Side-chain swaps in an antibody Fv modelled against CutA

The target was the divalent-cation tolerance protein CutA from Vampirovibrio: MTLTENPDACIVLVTCGHLAEAEMIARSIVTEKLAACVNLIGEDSPIRSFYQWNGKLEESLEILLLIKTRLPLLEALQNRIRELHAYEVFEFMVLGIQAGSPDYLAWLTEGTMKA

The starting Fv had heavy (HC) and light (LC) chains, each numbered sequentially: VH: EVQLVESGGGLVQPGGSLRLSCAASGFTFSSYAMNWVRQAPGKGLEWVSYITKKGAITYYADSVKGRFTISRDNAKNSLYLQMNSLRAEDTAVYYCARGIDNPKKLDVFAHWGQGTLVTVSS VL: DIQLTQSPSSLSASVGDRVTITCQASQDVKFFVNWYQQKPGKAPKLLIYDADNLQTGVPSRFSGSGSGTDFTFTISSLQPEDIATYYCQQGYLDLPPTFGGGTKVEIK

Here is the predicted structure of the unmutated complex.
Amino acid sequence: MTLTENPDACIVLVTCGHLAEAEMIARSIVTEKLAACVNLIGEDSPIRSFYQWNGKLEESLEILLLIKTRLPLLEALQNRIRELHAYEVFEFMVLGIQAGSPDYLAWLTEGTMKA
Amino acid sequence: EVQLVESGGGLVQPGGSLRLSCAASGFTFSSYAMNWVRQAPGKGLEWVSYITKKGAITYYADSVKGRFTISRDNAKNSLYLQMNSLRAEDTAVYYCARGIDNPKKLDVFAHWGQGTLVTVSS
Amino acid sequence: DIQLTQSPSSLSASVGDRVTITCQASQDVKFFVNWYQQKPGKAPKLLIYDADNLQTGVPSRFSGSGSGTDFTFTISSLQPEDIATYYCQQGYLDLPPTFGGGTKVEIK
Repeated sequence: MTLTENPDACIVLVTCGHLAEAEMIARSIVTEKLAACVNLIGEDSPIRSFYQWNGKLEESLEILLLIKTRLPLLEALQNRIRELHAYEVFEFMVLGIQAGSPDYLAWLTEGTMKA
Repeated sequence: EVQLVESGGGLVQPGGSLRLSCAASGFTFSSYAMNWVRQAPGKGLEWVSYITKKGAITYYADSVKGRFTISRDNAKNSLYLQMNSLRAEDTAVYYCARGIDNPKKLDVFAHWGQGTLVTVSS
Repeated sequence: DIQLTQSPSSLSASVGDRVTITCQASQDVKFFVNWYQQKPGKAPKLLIYDADNLQTGVPSRFSGSGSGTDFTFTISSLQPEDIATYYCQQGYLDLPPTFGGGTKVEIK
């Protein structure tokens, strides 16, 4: 196979209610090496979120952040996002990366190592 | 019940400074982002500034960027607006505002103070 | 920034009349338009959020509709206490949230 495993590699899903907030969170966590890369999804076509609130179906617009990082960083990452995020309770869902291209996974690891 | 009380308005000359305060009660202040919205006499509403619940991120209307600074002290349940280099067009009633309870509806302003008047005049 | 245009800028109507105010956005804001009532010397009061959701405690004579760029606010039977200026406001995704110019409603 041309794919390899990195058991620490993961993607974290986070949603934000403002594009400006999503951009600031992305810049901060990459700059601080808490993530190697962040994709912003919904800048031109925002995500429509449907949910129950006080027994009522509600709809909101959000931006989705796909955060590429490593499992050992998750506590620090979550704490940092809690400081920045407008929501008191925000989405923070972790997906394991089962396998990936060797070059990309190496880059992910290097980008999240302290100097 | 949610209560927001602004103070610190007054008469100031162009180029001067004022600091507005907003005292919050009846809710967990540190759980909510806060806003300043202003209204020039006889005119409509204009959003001015926004600060996240822990104060880590701030945003400003283009008309006030570089001159106004929003801040908060969560231990004192207080929101602030430092206004520098004031201009005649900054003359307005300034309201602090909090969003609706729903955490995913940041820009639905359900709670307002009664406002404080800032007059910038020679 | 997203511009909101309210029409009319003012109106006079009799008690019991149906009053209609429109708000037009400069771009598609989906359903994310809110309506506020402001009585003279008072702070704005939220009446309707997300185009058609009545805020708790607001009388049922107030209603809203619309999506995209065109929104309507209606008072089905005008009451003396409804003398106020009404504002639409968009909260579509990014900052800044913006307000319409207001519609002053008076009793004949």

All structures and effects below were computed, and none was confirmed by experiment.

Mutant 1. HC D101Y replaced a CDR-H3 aspartate that only grazed target Trp53. The swap basically pushed predicted binding downward, and the starting design remained the reference. No reliable complex was obtained, so the contacts offered no explanation, though a bulky ring may have disturbed the loop.

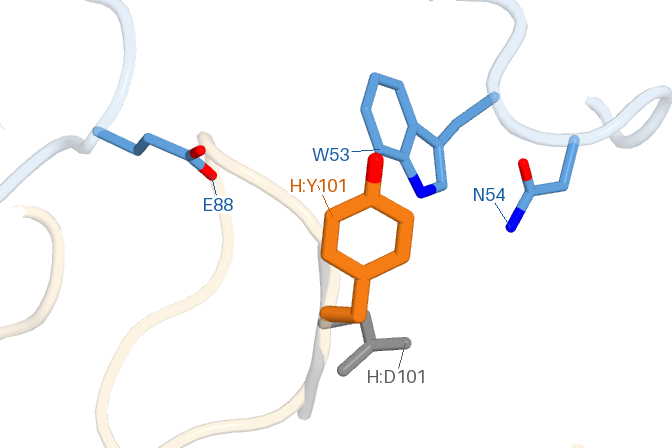
HC D101Y is shown with the old side chain in gray, the new one in orange, and target Trp53, Asn54 and Glu88 in blue. Dashes in these pictures mark polar contacts in a single prediction; only those that persist from model to model count as bonds in the text.

Mutant 2. HC S30R changed a CDR-H1 serine in marginal contact with target Glu88. Carrying it, the Fv was predicted to bind much like the reference, which was retained. The arginine found no lasting partner, probably because it lay at the rim of the interface.

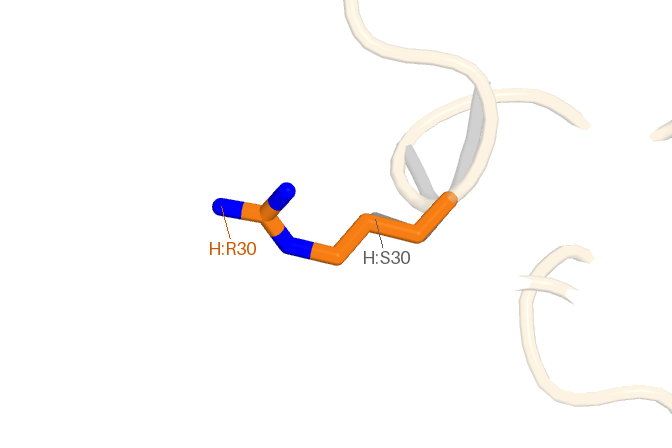
HC S30R is shown with no target residue near enough to draw.

Mutant 3. HC D101W was paired with LC F31N in CDR-L1, where the old residues brushed target Trp53 and Glu59, respectively. Modelled with the target, this mutant seemed a weaker binder and was dropped. Its placement was uncertain. The resemblance to mutant 1 suggested that aromatics fitted poorly at HC 101, although the LC swap could have contributed.

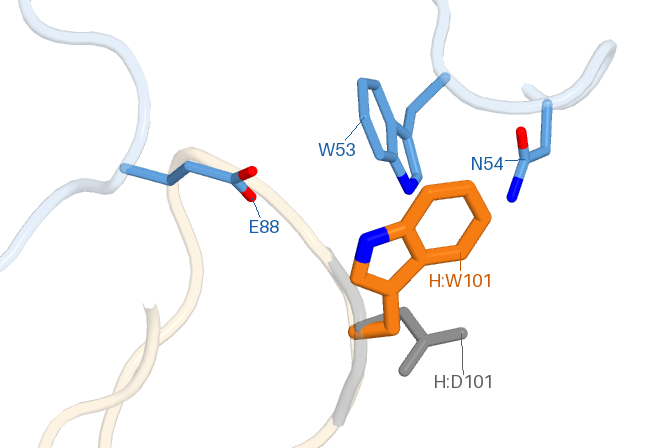
HC D101W is shown with target Trp53, Asn54 and Glu88.

Mutant 4. HC S31L altered a CDR-H1 serine resting against target Glu88, and HC Y50S a CDR-H2 tyrosine against target His18. Together they lowered predicted binding and were discarded. No dependable complex emerged. Losing the ring beside the histidine was a plausible cause, but neither swap was tested alone.

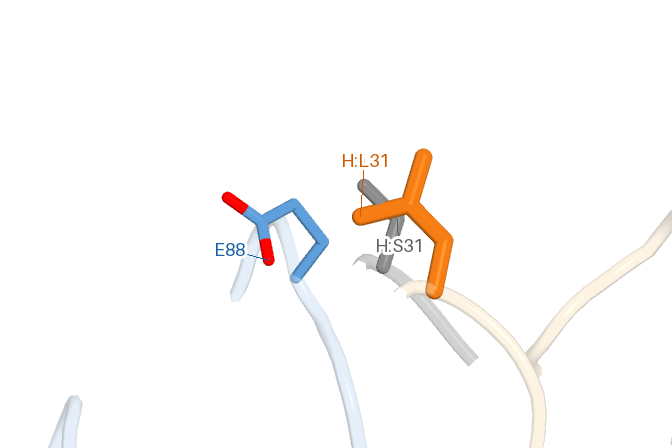
HC S31L is shown beside target Glu88.

Mutant 5. HC N102G and HC L106I both fell in CDR-H3. The asparagine had hydrogen-bonded to target Tyr51 and touched Trp53, while the leucine had covered target Gly17, His18, Ala86 and Tyr87. With both swaps, the Fv was expected to bind about as well as the reference, which stood. Glycine barely reached target Trp53, and isoleucine kept only Gly17 and His18. New contacts nearby, including HC Pro103 against target Tyr51, may have offset the losses.

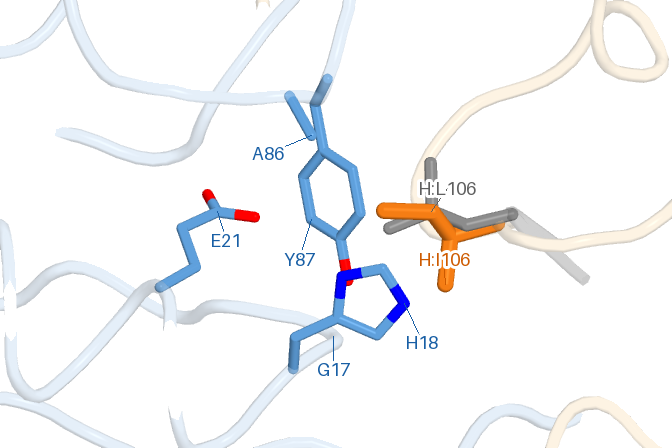
HC L106I is shown among target Gly17, His18, Ala86 and Tyr87.

Mutant 6. HC K54G removed a CDR-H2 side chain lying against target Glu83. The modelled mutant appeared no different as a binder and was not kept. Glycine retained only a glancing contact, suggesting that the lysine had contributed little despite its complementary charge.

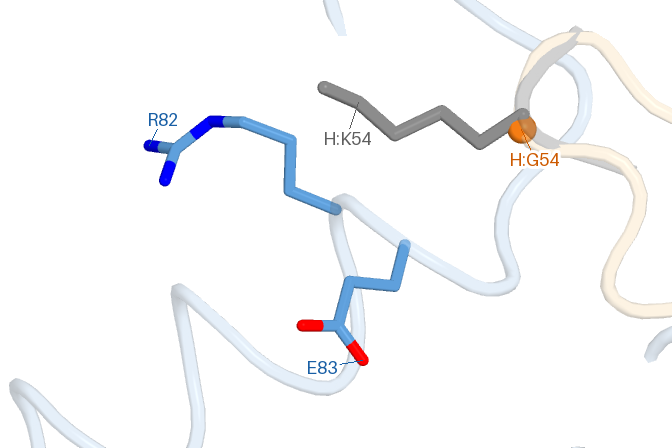
HC K54G is shown with target Arg82 and Glu83.

Mutant 7. HC S31Q and HC D101E lengthened residues that had contacted target Glu88 and skimmed Trp53, respectively. The pair left predicted binding essentially unmoved, and the reference stayed. Both contacts persisted as before. Glutamate was perhaps tolerated at HC 101 because it preserved the charge without the bulk of a ring.

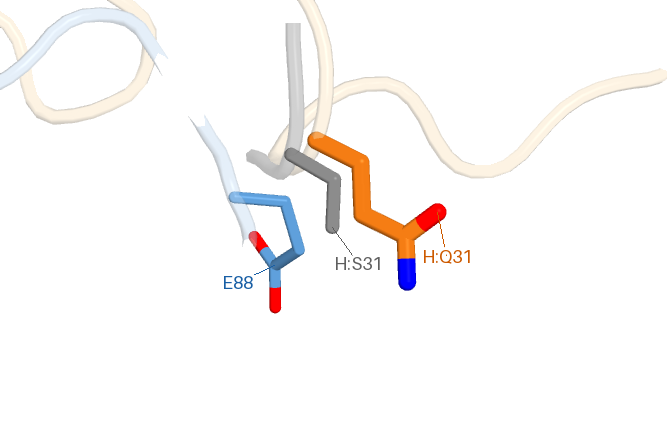
HC S31Q is shown beside target Glu88.

Mutant 8. HC K53R replaced a CDR-H2 lysine that hydrogen-bonded to the target backbone at Arg82, His85 and Tyr87 and lay against Tyr87 and Glu88. Carrying this swap, the Fv was predicted to be a far stronger binder and became the reference. Arginine kept those contacts and added packing and a backbone hydrogen bond at target Ala86, although HC Ser31 lost its packing against target Glu88. The broad guanidinium group, which donates hydrogen bonds in several directions, probably matched this cluster of carbonyls better than a single amine.

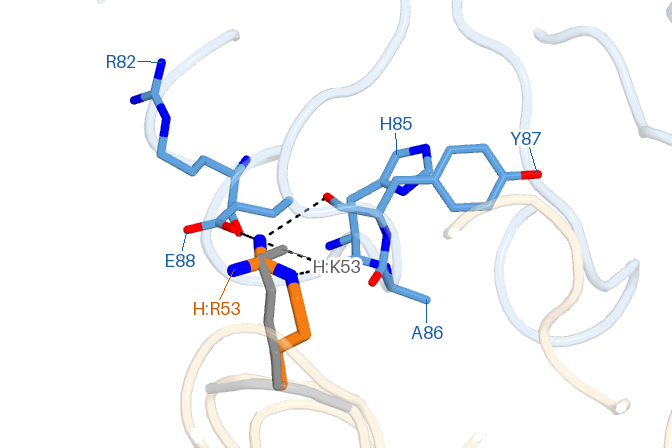
HC K53R is shown with target Arg82, His85, Ala86, Tyr87 and Glu88.

Mutant 9. HC S31Y replaced a serine now hydrogen-bonded to target Glu88, and HC P103A a CDR-H3 proline against target Trp53. In the modelled complex, the mutant seemed equivalent to the reference and was set aside. Tyrosine leaned on target Glu88, while alanine only grazed Tyr87. Either both positions were permissive or opposing effects cancelled.

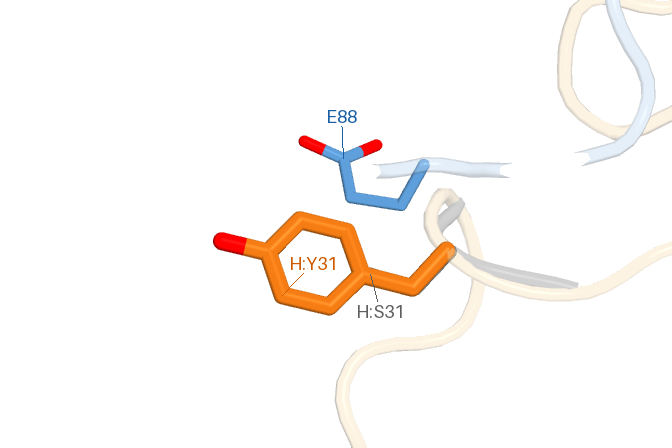
HC S31Y is shown beside target Glu88.

Mutant 10. HC Y59F changed a CDR-H2 tyrosine that touched target Ala20 and bonded to the Glu21 backbone, while LC D94S changed a CDR-L3 aspartate against target Leu19. Predicted binding basically held level, and neither swap was adopted. Phenylalanine lay across target Ala20, Glu21 and Met24, and serine made no persistent contact. Wider packing on this helix may have compensated for the missing hydroxyl.

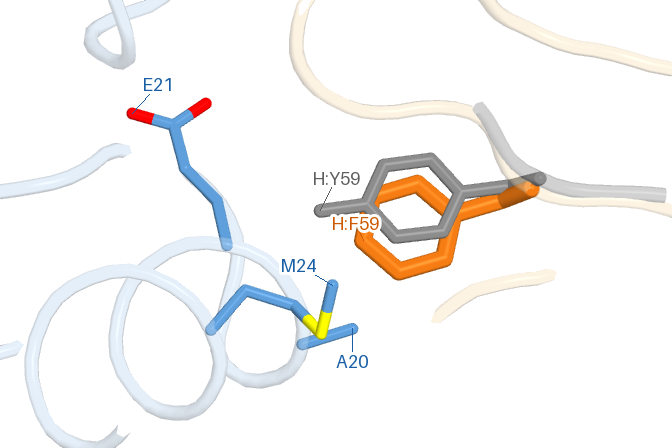
HC Y59F is shown with target Ala20, Glu21 and Met24.

Mutant 11. HC K104S shortened a CDR-H3 lysine that lay against target Tyr51 and Tyr87, formed a salt bridge with Glu62 and bonded through its own backbone to Ser60. With serine there, the Fv was expected to bind more weakly than the reference, and the swap was rejected. Only the contact with target Tyr87 survived. Serine was probably too short to fill the space between the two tyrosines.

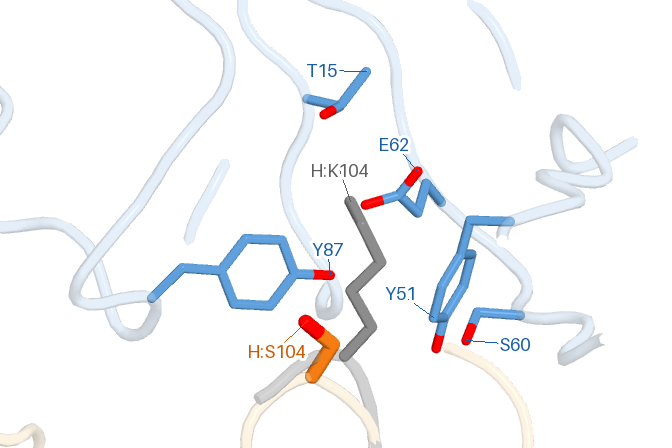
HC K104S is shown among target Tyr51, Ser60, Glu62 and Tyr87.

Mutant 12. HC N102F replaced the asparagine at target Tyr51 and Trp53, and LC Y49G removed a framework tyrosine hydrogen-bonded to target Glu58. Modelled with the target, the mutant appeared a much weaker binder and was discarded. Phenylalanine touched target Trp53 and Glu58 but lost Tyr51, and glycine held no stable contact. Because mutant 5 had tolerated losing the asparagine, the added bulk or the missing LC tyrosine seemed the likelier cause.

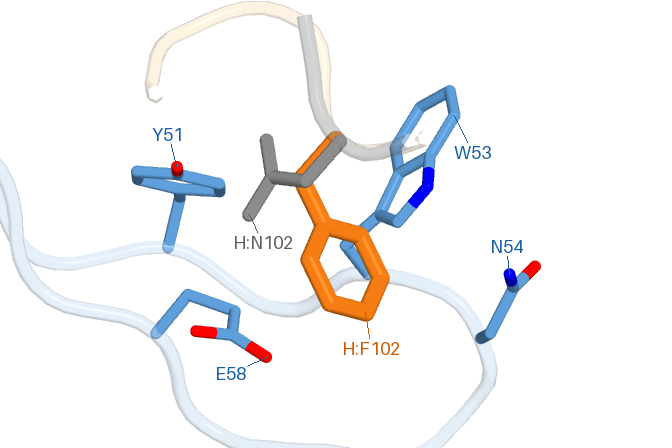
HC N102F is shown with target Tyr51, Trp53, Asn54 and Glu58.

Mutant 13. HC A56G trimmed a CDR-H2 alanine against target Leu84, and HC K104Y replaced the lysine spanning target Tyr51, Glu62 and Tyr87. The pair pushed predicted binding upward and joined HC K53R in the reference. Glycine made a backbone-to-backbone hydrogen bond with target Glu83. Tyrosine gave up the salt bridge, kept the other contacts, and reached target Trp53 and the Val89 backbone. Nearby, HC Thr52 gained a bond to the target Leu84 backbone, while HC Arg53 lost those to target His85 and Ala86. A ring among aromatic neighbours, a closer-seated CDR-H2, or both could have produced the gain.

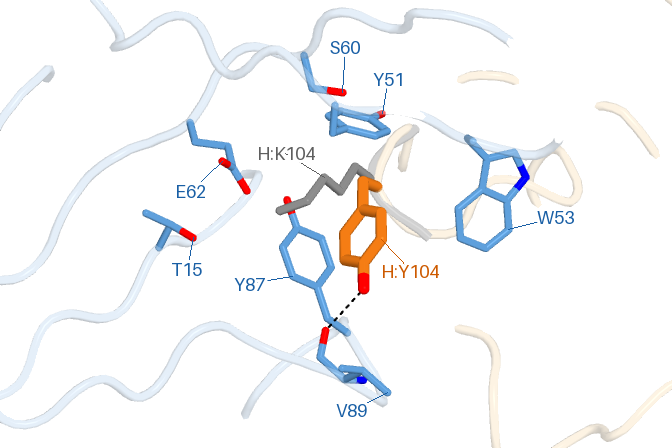
HC K104Y is shown among target Tyr51, Trp53, Glu62, Tyr87 and Val89.

Mutant 14. LC L93Y and LC D94R changed adjacent CDR-L3 residues. The leucine had contacted target Leu19, Pro46, Leu61, Glu62 and Ile63, and the aspartate only Leu19. Carrying both, the Fv was predicted to bind more strongly and became the reference. Tyrosine kept the hydrophobic contacts and formed a main-chain hydrogen bond with target Leu19. Both new residues bonded to the target Glu43 backbone, and arginine formed a salt bridge with target Asp44. Longer reach and a positive charge probably suited this acidic loop, though the swaps' contributions were not separated.

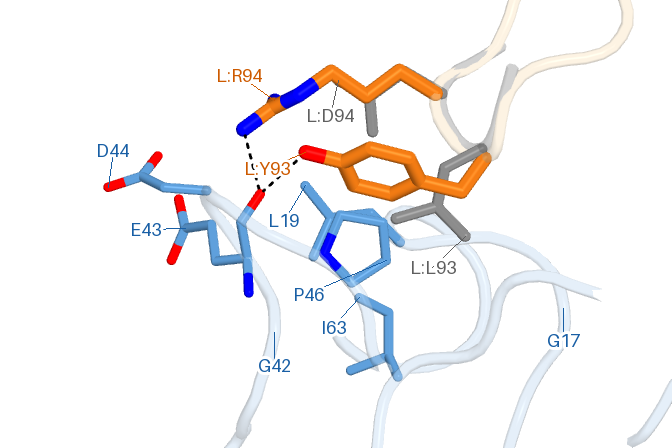
LC L93Y and LC D94R are shown with target Leu19, Glu43, Asp44, Pro46 and Ile63.

Mutant 15. HC T52R replaced a CDR-H2 threonine bonded to the target Leu84 backbone and nestled against His85 and Ala86, while HC N102S shortened the asparagine at target Tyr51 and Trp53. The modelled mutant seemed a far weaker binder and was dropped. It could not be placed reliably, leaving the cause open. Since HC 102 had accepted glycine, crowding by arginine at the threonine's site was the more plausible explanation.

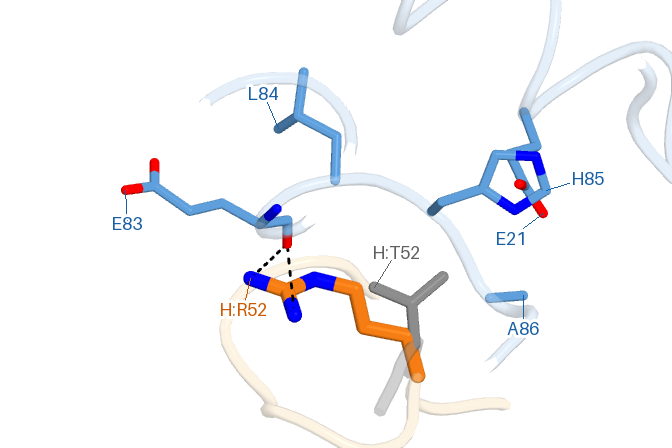
HC T52R is shown with target Glu21, Glu83, Leu84, His85 and Ala86.

Mutant 16. In CDR-L1, LC K30I replaced a lysine with no consistent partner, and LC F32Y a phenylalanine against target Ser60 and Leu61. The swaps made essentially no difference to predicted binding and were not retained. Isoleucine reached target Leu61, and tyrosine reproduced the old ring's contacts. The extra packing was perhaps too peripheral to matter.

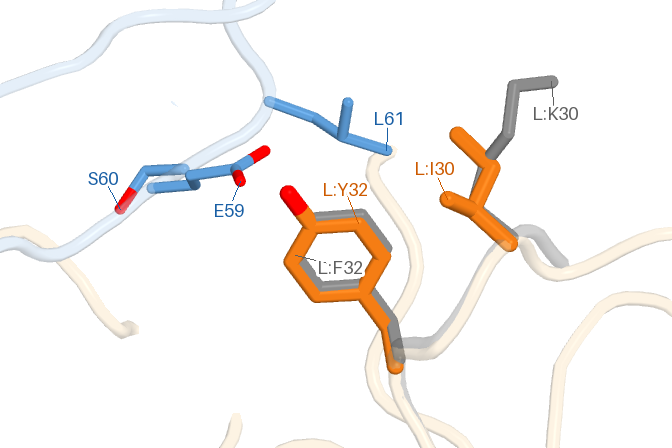
LC F32Y and LC K30I are shown with target Glu59, Ser60 and Leu61.

The best design overall was mutant 14, which carried HC K53R, A56G and K104Y with LC L93Y and D94R. Its interface was modelled with confidence, and its predicted binding was far stronger than that of the starting Fv.

Its sequence was: VH: EVQLVESGGGLVQPGGSLRLSCAASGFTFSSYAMNWVRQAPGKGLEWVSYITRKGGITYYADSVKGRFTISRDNAKNSLYLQMNSLRAEDTAVYYCARGIDNPYKLDVFAHWGQGTLVTVSS VL: DIQLTQSPSSLSASVGDRVTITCQASQDVKFFVNWYQQKPGKAPKLLIYDADNLQTGVPSRFSGSGSGTDFTFTISSLQPEDIATYYCQQGYYRLPPTFGGGTKVEIK

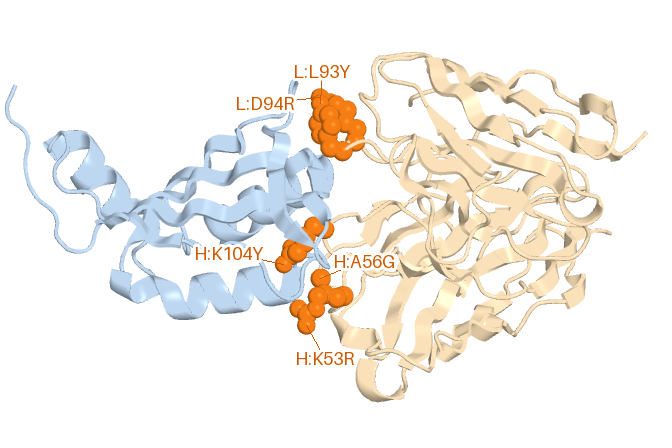
The final complex is shown with the target in pale blue, the Fv in pale orange and the changed side chains as orange spheres.

The predictions most clearly favored arginine at HC 53, facing the target loop from His85 to Glu88. Its partners shifted as the design changed, ending in packing against target Ala86 and a salt bridge with Glu88. They also favored a large side chain at HC 104 among target Tyr51, Trp53 and Tyr87, where tyrosine did best in company with glycine at HC 56. In CDR-L3, they preferred LC Tyr93 over the hydrophobic patch around target Leu19, together with LC Arg94 beside target Asp44. Added contacts at the rim brought no predicted benefit. The models argued against aromatics at HC 101 and serine at HC 104 and, less certainly because the swaps were paired, against bulky residues at HC 52 or HC 102 and the removal of HC Tyr50 or LC Tyr49.